# A nanobody against an EF-hand domain-containing protein

The target was an EF-hand domain-containing protein from Pseudomonadota.

Target sequence: MYSKVDLAMDLERTLARGFDVFRISKVVFDIYQDHGLEITASMDQVLLTLMAMEEGKEFELTESEFLALISKVKAM

Starting nanobody, numbered sequentially along the chain: EVQLVESGGGLVQPGRSLTLSCAASGSTSGIIFNGWYRQAPGKQRELVAAIILDITKYADSVKGRFTISRDNAKNSIYLQMNSLRPEDTALYYCARLRLRGGVNHYWGQGTQVTVSS

Predicted complex (target, then binder):
Amino acid sequence: MYSKVDLAMDLERTLARGFDVFRISKVVFDIYQDHGLEITASMDQVLLTLMAMEEGKEFELTESEFLALISKVKAM
Amino acid sequence: EVQLVESGGGLVQPGRSLTLSCAASGSTSGIIFNGWYRQAPGKQRELVAAIILDITKYADSVKGRFTISRDNAKNSIYLQMNSLRPEDTALYYCARLRLRGGVNHYWGQGTQVTVSS
């Protein structure tokens, strides 16, 4: 099943070509499409936070904050 | 529906401290952003401090002086403002972003902070 480890790995992979808000948003959309019925409440909060980045600059995480968020996913 | 009520503003001398409170009523489901904004006369509204999940962020002008915190049991957020300066004078608003059932921005009515001799 889709685990917090899988989520952390998918988010880490978004950095392979550098930090990009739009690439992250597309990955989040794909995760919901592929695993939506398996998303836990805590995973959902992470994914919603990442989708919110498109709502405005004030909602954008920096790369270091994004890495910190991935670390929190691993510790869930 | 979420309602936000700020309190704790007032007139204080430079160098003093204030604590702002923002009490919320309604569901916390889908809330991903809790923040404090301020708007001085003739200026654009600016973000002062925010909590995004457990990540705190601060405007450069307030780092080291202001601290945002959250009490989930009381459905409240706070802004501790130390070493206040005249340029901190503004109407302070709390805000929330909810992404369940669409994108919803919620704002309080604001509380005035005036820093003057």
């Amino acid at each position: 099943m889709y685990s917090k480890v899988d989520l952390a790995m998918d988010l880490e992979r978004t950095l392979a070509r550098g930090f990009d808000v739009f690439r992250i948003s597309k990955v989040v959309f794909d995760i919901y499409q592929d695993h939506g019925l398996e998303i836990t409440a805590s995973m959902d909060q992470v994914l919603l936070t990442l989708m919110a980045m498109e709502e405005g600059k004030e909602f954008e995480l920096t790369e270091s904050e994004f890495l910190a968020l991935i670390s929190k996913v691993k510790a869930m | 529906e979420v309602q936000l009520v700020e309190s704790g503003g007032g007139l204080v001398q430079p160098g003093r401290s204030l604590t702002l409170s923002c009490a919320a009523s309604g569901s916390t489901s889908g809330i991903i952003f809790n923040g404090w904004y301020r708007q001085a006369p003739g200026k654009q509204r600016e973000l002062v401090a925010a909590i995004i999940l457990d990540i705190t962020k601060y405007a450069d002008s307030v780092k080291g002086r202001f601290t945002i915190s959250r009490d989930n049991a009381k459905n409240s957020i706070y802004l501790q403002m130390n070493s206040l300066r005249p340029e901190d004078t503004a109407l302070y608003y709390c805000a929330r972003l909810r992404l369940r059932g669409g994108v919803n921005h919620y704002w309080g009515q604001g509380t005035q902070v005036t820093v003057s001799s």

All structures and binding changes described here were computational predictions, not measurements.

## Contacts from CDR1, CDR2 and CDR3

With I32V+K57H in place, the binder was predicted to fall far short of the starting design, which served as the first template. In the template, I32 of CDR1 lay against L48, T49 and A52 on a target helix, while K57 of CDR2 formed a salt bridge with target E65 and a hydrogen bond to the backbone of target E60. Histidine, shorter and usually uncharged, may have been a poor substitute for lysine. The mutant could not be placed reliably on the target, however, and this pair alone did not show which mutation was responsible.

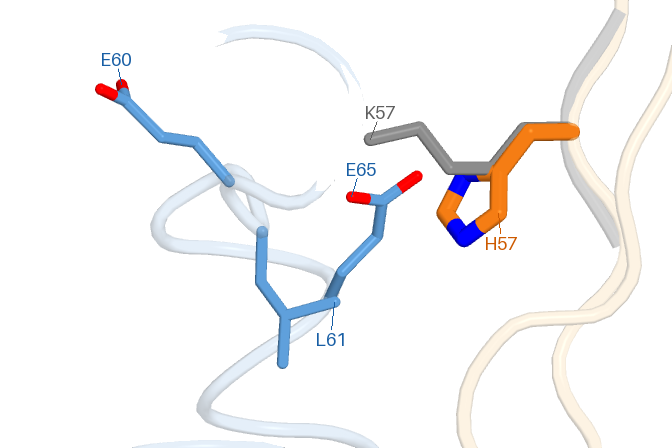
K57H overlaid on the template pose near target E60, L61 and E65, with the old side chain gray, the new one orange and target residues blue. Throughout, dashed lines are the polar contacts of just the one model drawn; a bond that most other predictions lack is treated as absent in the text.

Following L99A, the complex showed essentially unchanged predicted binding, and the template was retained. L99, in CDR3, had touched target L48 and A52, whereas alanine reached only L48. The extra bulk of leucine apparently contributed little.

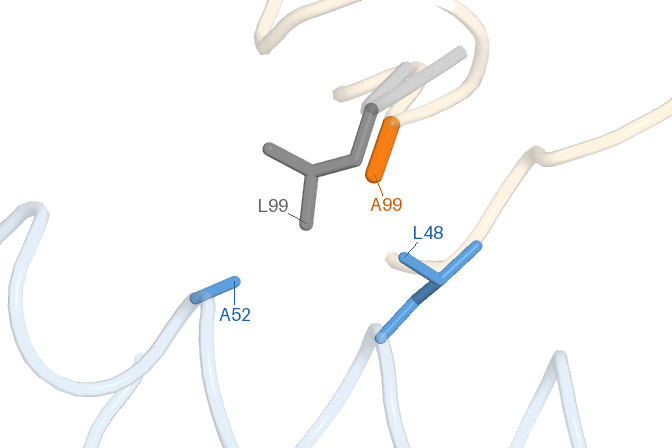
L99A beside target L48 and A52.

The L99M mutant was predicted to bind more strongly than the template. Methionine kept the contacts with target L48 and A52 and added M51. Its longer, unbranched side chain probably followed the helix surface more closely than leucine could. This mutant became the template.

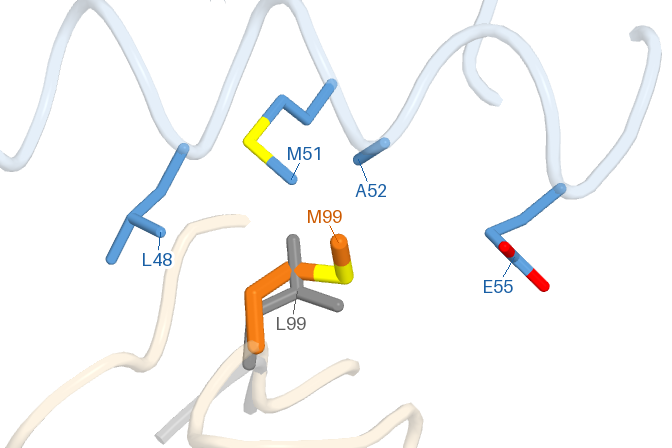
L99M with target L48, M51, A52 and E55.

When L53D was modeled, the complex was greatly destabilized. L53, in CDR2, had rested against Q45, V46 and T49 on the same target helix, and the mutant had no well-defined binding position. Aspartate presumably gave up nonpolar packing while bringing a charge that was costly to remove from water.

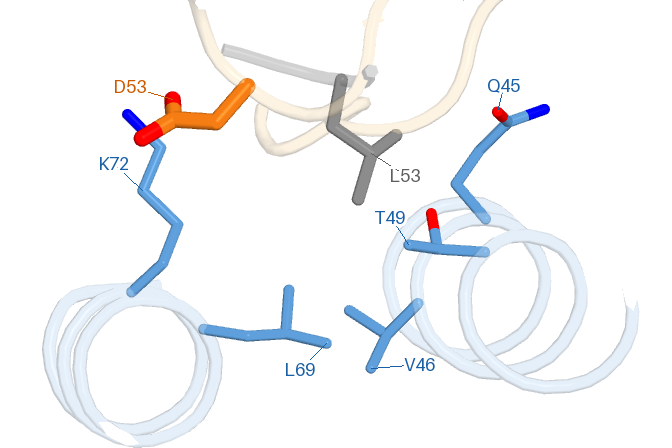
L53D with target Q45, V46, T49, L69 and K72.

## CDR1 and the CDR3 flank

Once the binder took on S29F+H105L, its predicted engagement with the target was enhanced. Position 29, in CDR1, made no persistent target contact as either serine or phenylalanine. Position 105, in CDR3, met F59 of a target loop both before and after, and nonpolar leucine may have suited that ring better than histidine. Elsewhere, binder D54 gained packing against target K72, M99 reached target E55, and R100 formed a hydrogen bond to target Y32. Neither mutation was tested alone, so neither could be given the credit, and both entered the template.

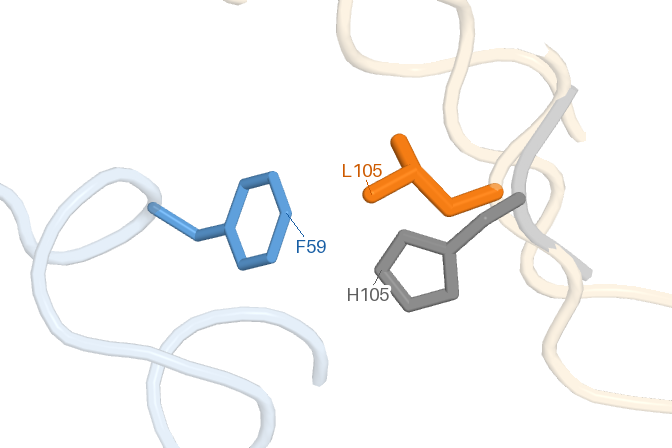
H105L beside target F59.

For G30E, the prediction was reduced binding. G30, in CDR1, had only grazed target Q45 and L48. Glutamate packed against L48 but brought its negative charge close to that of target D44. Binder I31 lost its backbone hydrogen bond to target Q45, and I32 lost contact with target L48 and A52, although K57 regained its hydrogen bond to the target E60 backbone. Charge repulsion and a disturbed CDR1 probably outweighed the gains.

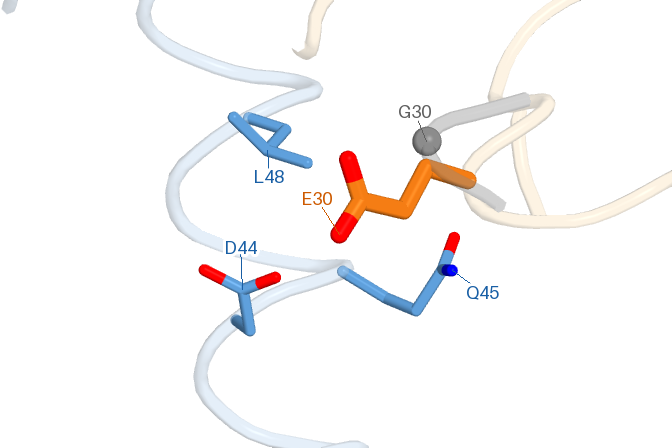
G30E near target D44, Q45 and L48.

## Facing the target helix and its adjoining loop

With L97I+M99L in place, the binder was predicted to underperform the template by a wide margin. In CDR3, L97 had leaned on target F59, and M99 had stretched across target L48, M51, A52 and E55. No dependable arrangement of the mutant complex emerged. Both mutations preserved hydrophobicity, which suggested that side-chain shape mattered at one or both positions.

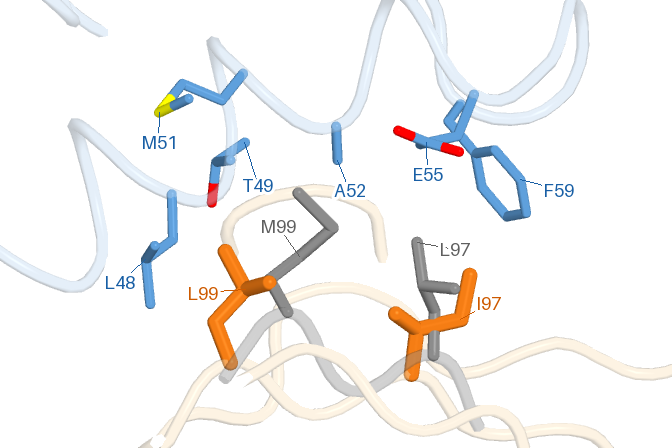
L97I+M99L overlaid on the template pose near target L48, M51, A52, E55 and F59.

Following I32E+L97D, the complex showed severely impaired predicted binding. Binder I32 had covered target L48, T49 and A52, and L97 had contacted target F59. The mutant could not be positioned with confidence. Each mutation set a carboxylate opposite a largely nonpolar surface, a plausible cause of the loss, although their separate effects were unknown.

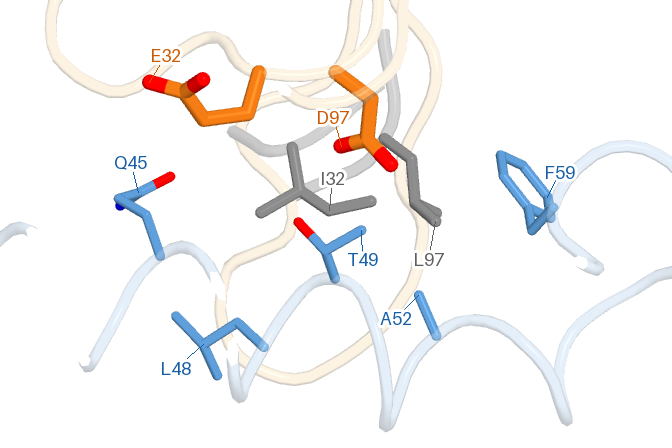
I32E+L97D with target L48, T49, A52 and F59.

The I52T+R100K mutant was predicted to bind far less strongly than the template. I52, in CDR2, had sat against F59 and L61 of the target loop. R100, in CDR3, had formed a salt bridge with target D44, hydrogen-bonded to target Y32 and touched target L48. Threonine offers less nonpolar surface than isoleucine, and lysine has fewer hydrogen-bond donors than arginine. Either could have mattered, and the mutant's placement was too uncertain to reveal new contacts.

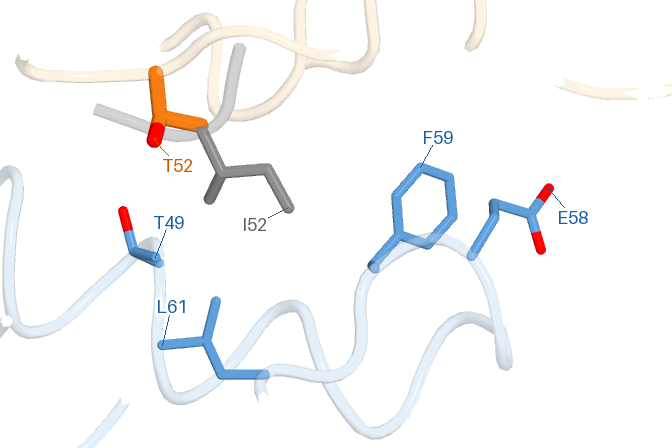
I52T overlaid on the template pose near target T49, E58, F59 and L61.

When K57Y was modeled, the complex was strongly destabilized. Lysine had supplied a salt bridge to target E65, whereas tyrosine found no lasting partner. Binder I52 also lost target L61, L53 lost target T49 while gaining L69, and M99 lost target E55. The charge pair thus appeared to help seat the wider interface.

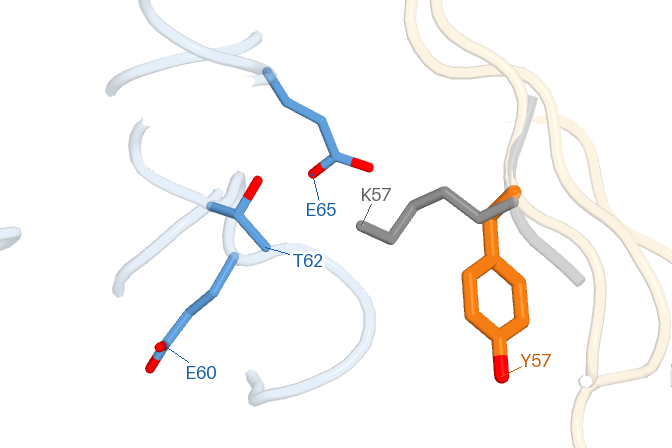
K57Y near target E60, T62 and E65.

Once the binder took on M99V, its expected engagement with the target was impaired. Valine retained target L48 and A52 but did not reach M51 or E55. This was consistent with a preference for a long, flexible side chain along this stretch of helix, and methionine stayed.

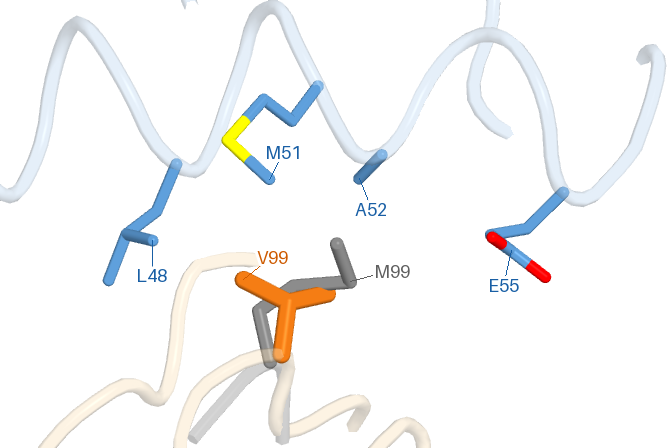
M99V with target L48, M51, A52 and E55.

For I32V alone, the prediction was enhanced binding. Valine, one methylene smaller than isoleucine, kept target L48 and T49 and gave up A52. Binder L53 gained target L69 and K57 recovered its hydrogen bond to the target E60 backbone, while R100 lost its hydrogen bond to target Y32. The smaller residue in CDR1 may have allowed CDR2 to settle more favorably, and I32V joined the template. The result also pointed to K57H as the likelier liability in I32V+K57H, although that pair had been made on a different template.

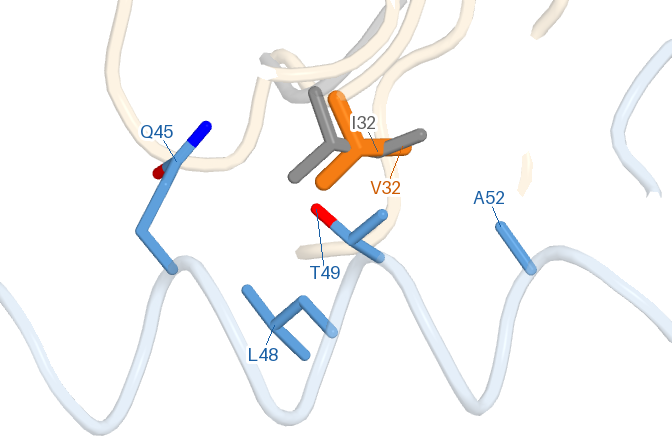
I32V beside target Q45, L48, T49 and A52.

## The salt bridges

With R100K in place, the binder roughly matched the template in predicted binding. Arginine had paired with target D44 and rested on L48, but lysine held no consistent contact, and binder L53 lost target Q45. The salt bridge to D44 therefore seemed dispensable, though the template kept arginine. By inference, I52T was the more probable source of the loss in I52T+R100K, with the caveat that R100 had also bonded to target Y32 in that earlier template.

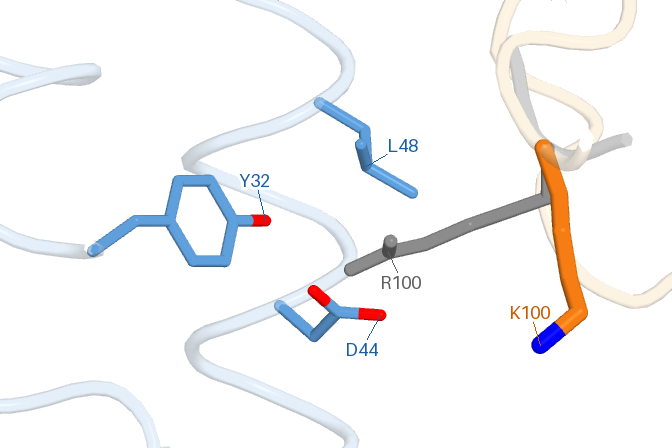
R100K near target Y32, D44 and L48.

Following K57Y, now on the template containing V32, the complex again showed greatly impaired predicted binding. Lysine had packed against target E65, paired with its charge and hydrogen-bonded to the target E60 backbone. Tyrosine maintained none of these interactions. No contacts were lost elsewhere this time, which strengthened the inference that lysine's own interactions mattered. Salt bridges that looked alike in a structure, at binder positions 57 and 100, thus appeared to differ greatly in value.

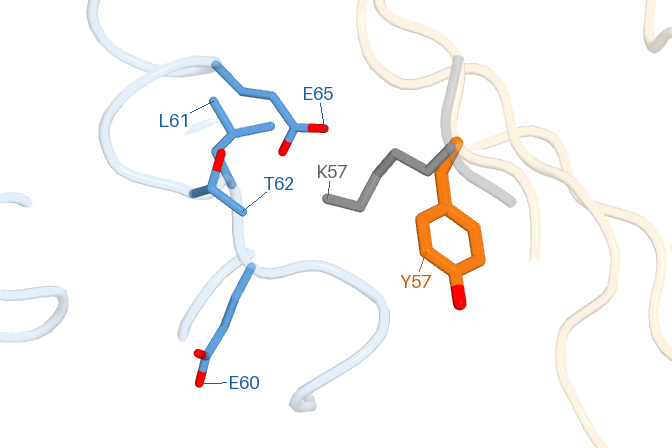
K57Y with target E60, L61, T62 and E65.

## Nonpolar side chains of CDR2 and CDR3

The L53V mutant was predicted to bind less strongly than the template. Leucine had spanned target Q45, T49 and L69, while valine kept T49 and L69 and exchanged Q45 for K72. The shorter, beta-branched side chain probably filled the space between these helical segments less well. Loss of Q45 alone was an unlikely explanation, since R100K had shed the same contact without a clear cost.

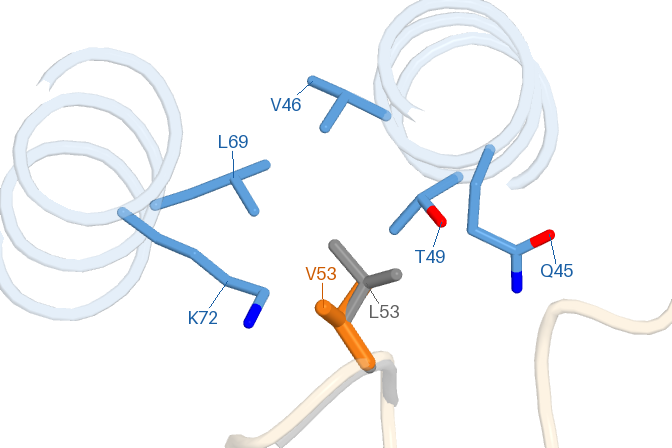
L53V with target Q45, T49, L69 and K72.

When M99L was modeled alone, the complex was destabilized. Leucine touched target L48, M51 and A52 but not E55. Contact with M51 was therefore not enough, and methionine's advantage more likely lay in its overall reach and fit. The predicted loss was smaller than for L97I+M99L, suggesting that L97I had added to that penalty, although the templates differed.

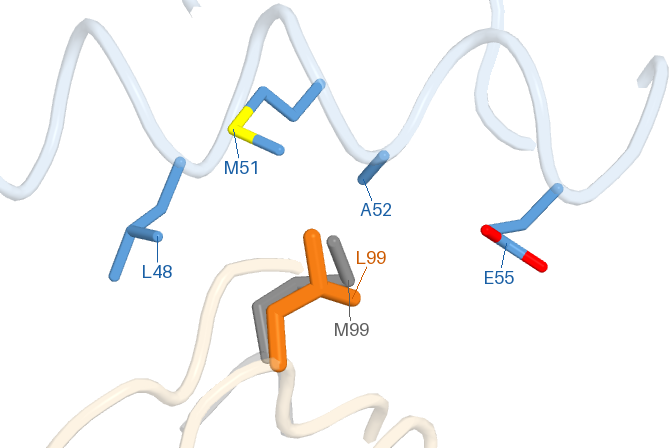
M99L with target L48, M51, A52 and E55.

Once the binder took on I55A, its predicted engagement with the target was sharply impaired. I55, in CDR2, had packed against target L61 and E65, whereas alanine only brushed E65. The binder shifted on the target, with L53 losing target Q45, D54 losing its packing against target K72, and M99 losing target E55. The bulk of isoleucine apparently helped to fix the orientation of the whole nanobody.

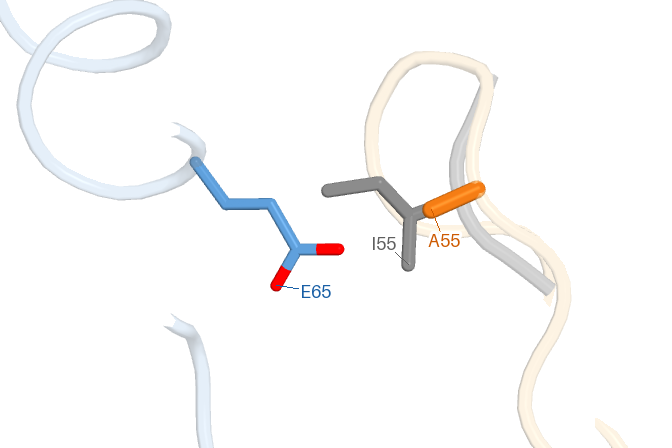
I55A near target E65, with the template overlaid on the mutant's pose.

## The whole interface

The best design carried S29F+I32V+L99M+H105L. It was predicted to bind far better than the starting nanobody, and its interface was modeled with confidence.

Final sequence: EVQLVESGGGLVQPGRSLTLSCAASGSTFGIVFNGWYRQAPGKQRELVAAIILDITKYADSVKGRFTISRDNAKNSIYLQMNSLRPEDTALYYCARLRMRGGVNLYWGQGTQVTVSS

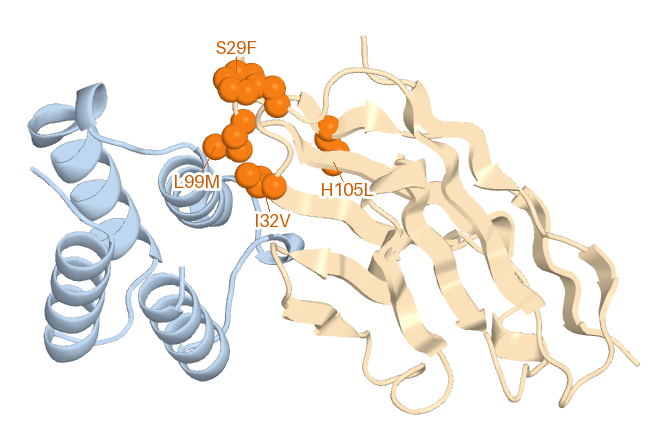
The final complex, with the target pale blue, the binder pale orange and side chains that differ from the start shown as orange spheres.

Along the target helix from Q45 to E55, the predictions favored nonpolar binder side chains of particular sizes. Long, flexible methionine was preferred at position 99, compact valine over isoleucine at 32, and leucine over valine at 53. Around target F59 and L61, they favored a hydrophobic cluster of binder F33, I52, I55, L97 and L105. The evidence for bulk at 55 was direct, whereas that for I52, L97 and L105 came from paired mutations, and F33 was never varied.

Among the polar contacts, the predictions most clearly favored lysine at binder position 57, facing target E65 and the E60 backbone. Position 100 accepted either arginine or lysine. Binder D54 paired with target K72, and framework Y37 hydrogen-bonded to target E58, but neither was tested by mutation.

The predictions disfavored acidic residues opposite the target's nonpolar patches or beside its D44, tyrosine in place of binder K57, and shorter side chains at binder positions 53, 55 and 99. Hydrophobicity alone was not sufficient, because even exchanges among similar nonpolar residues moved predicted binding in both directions.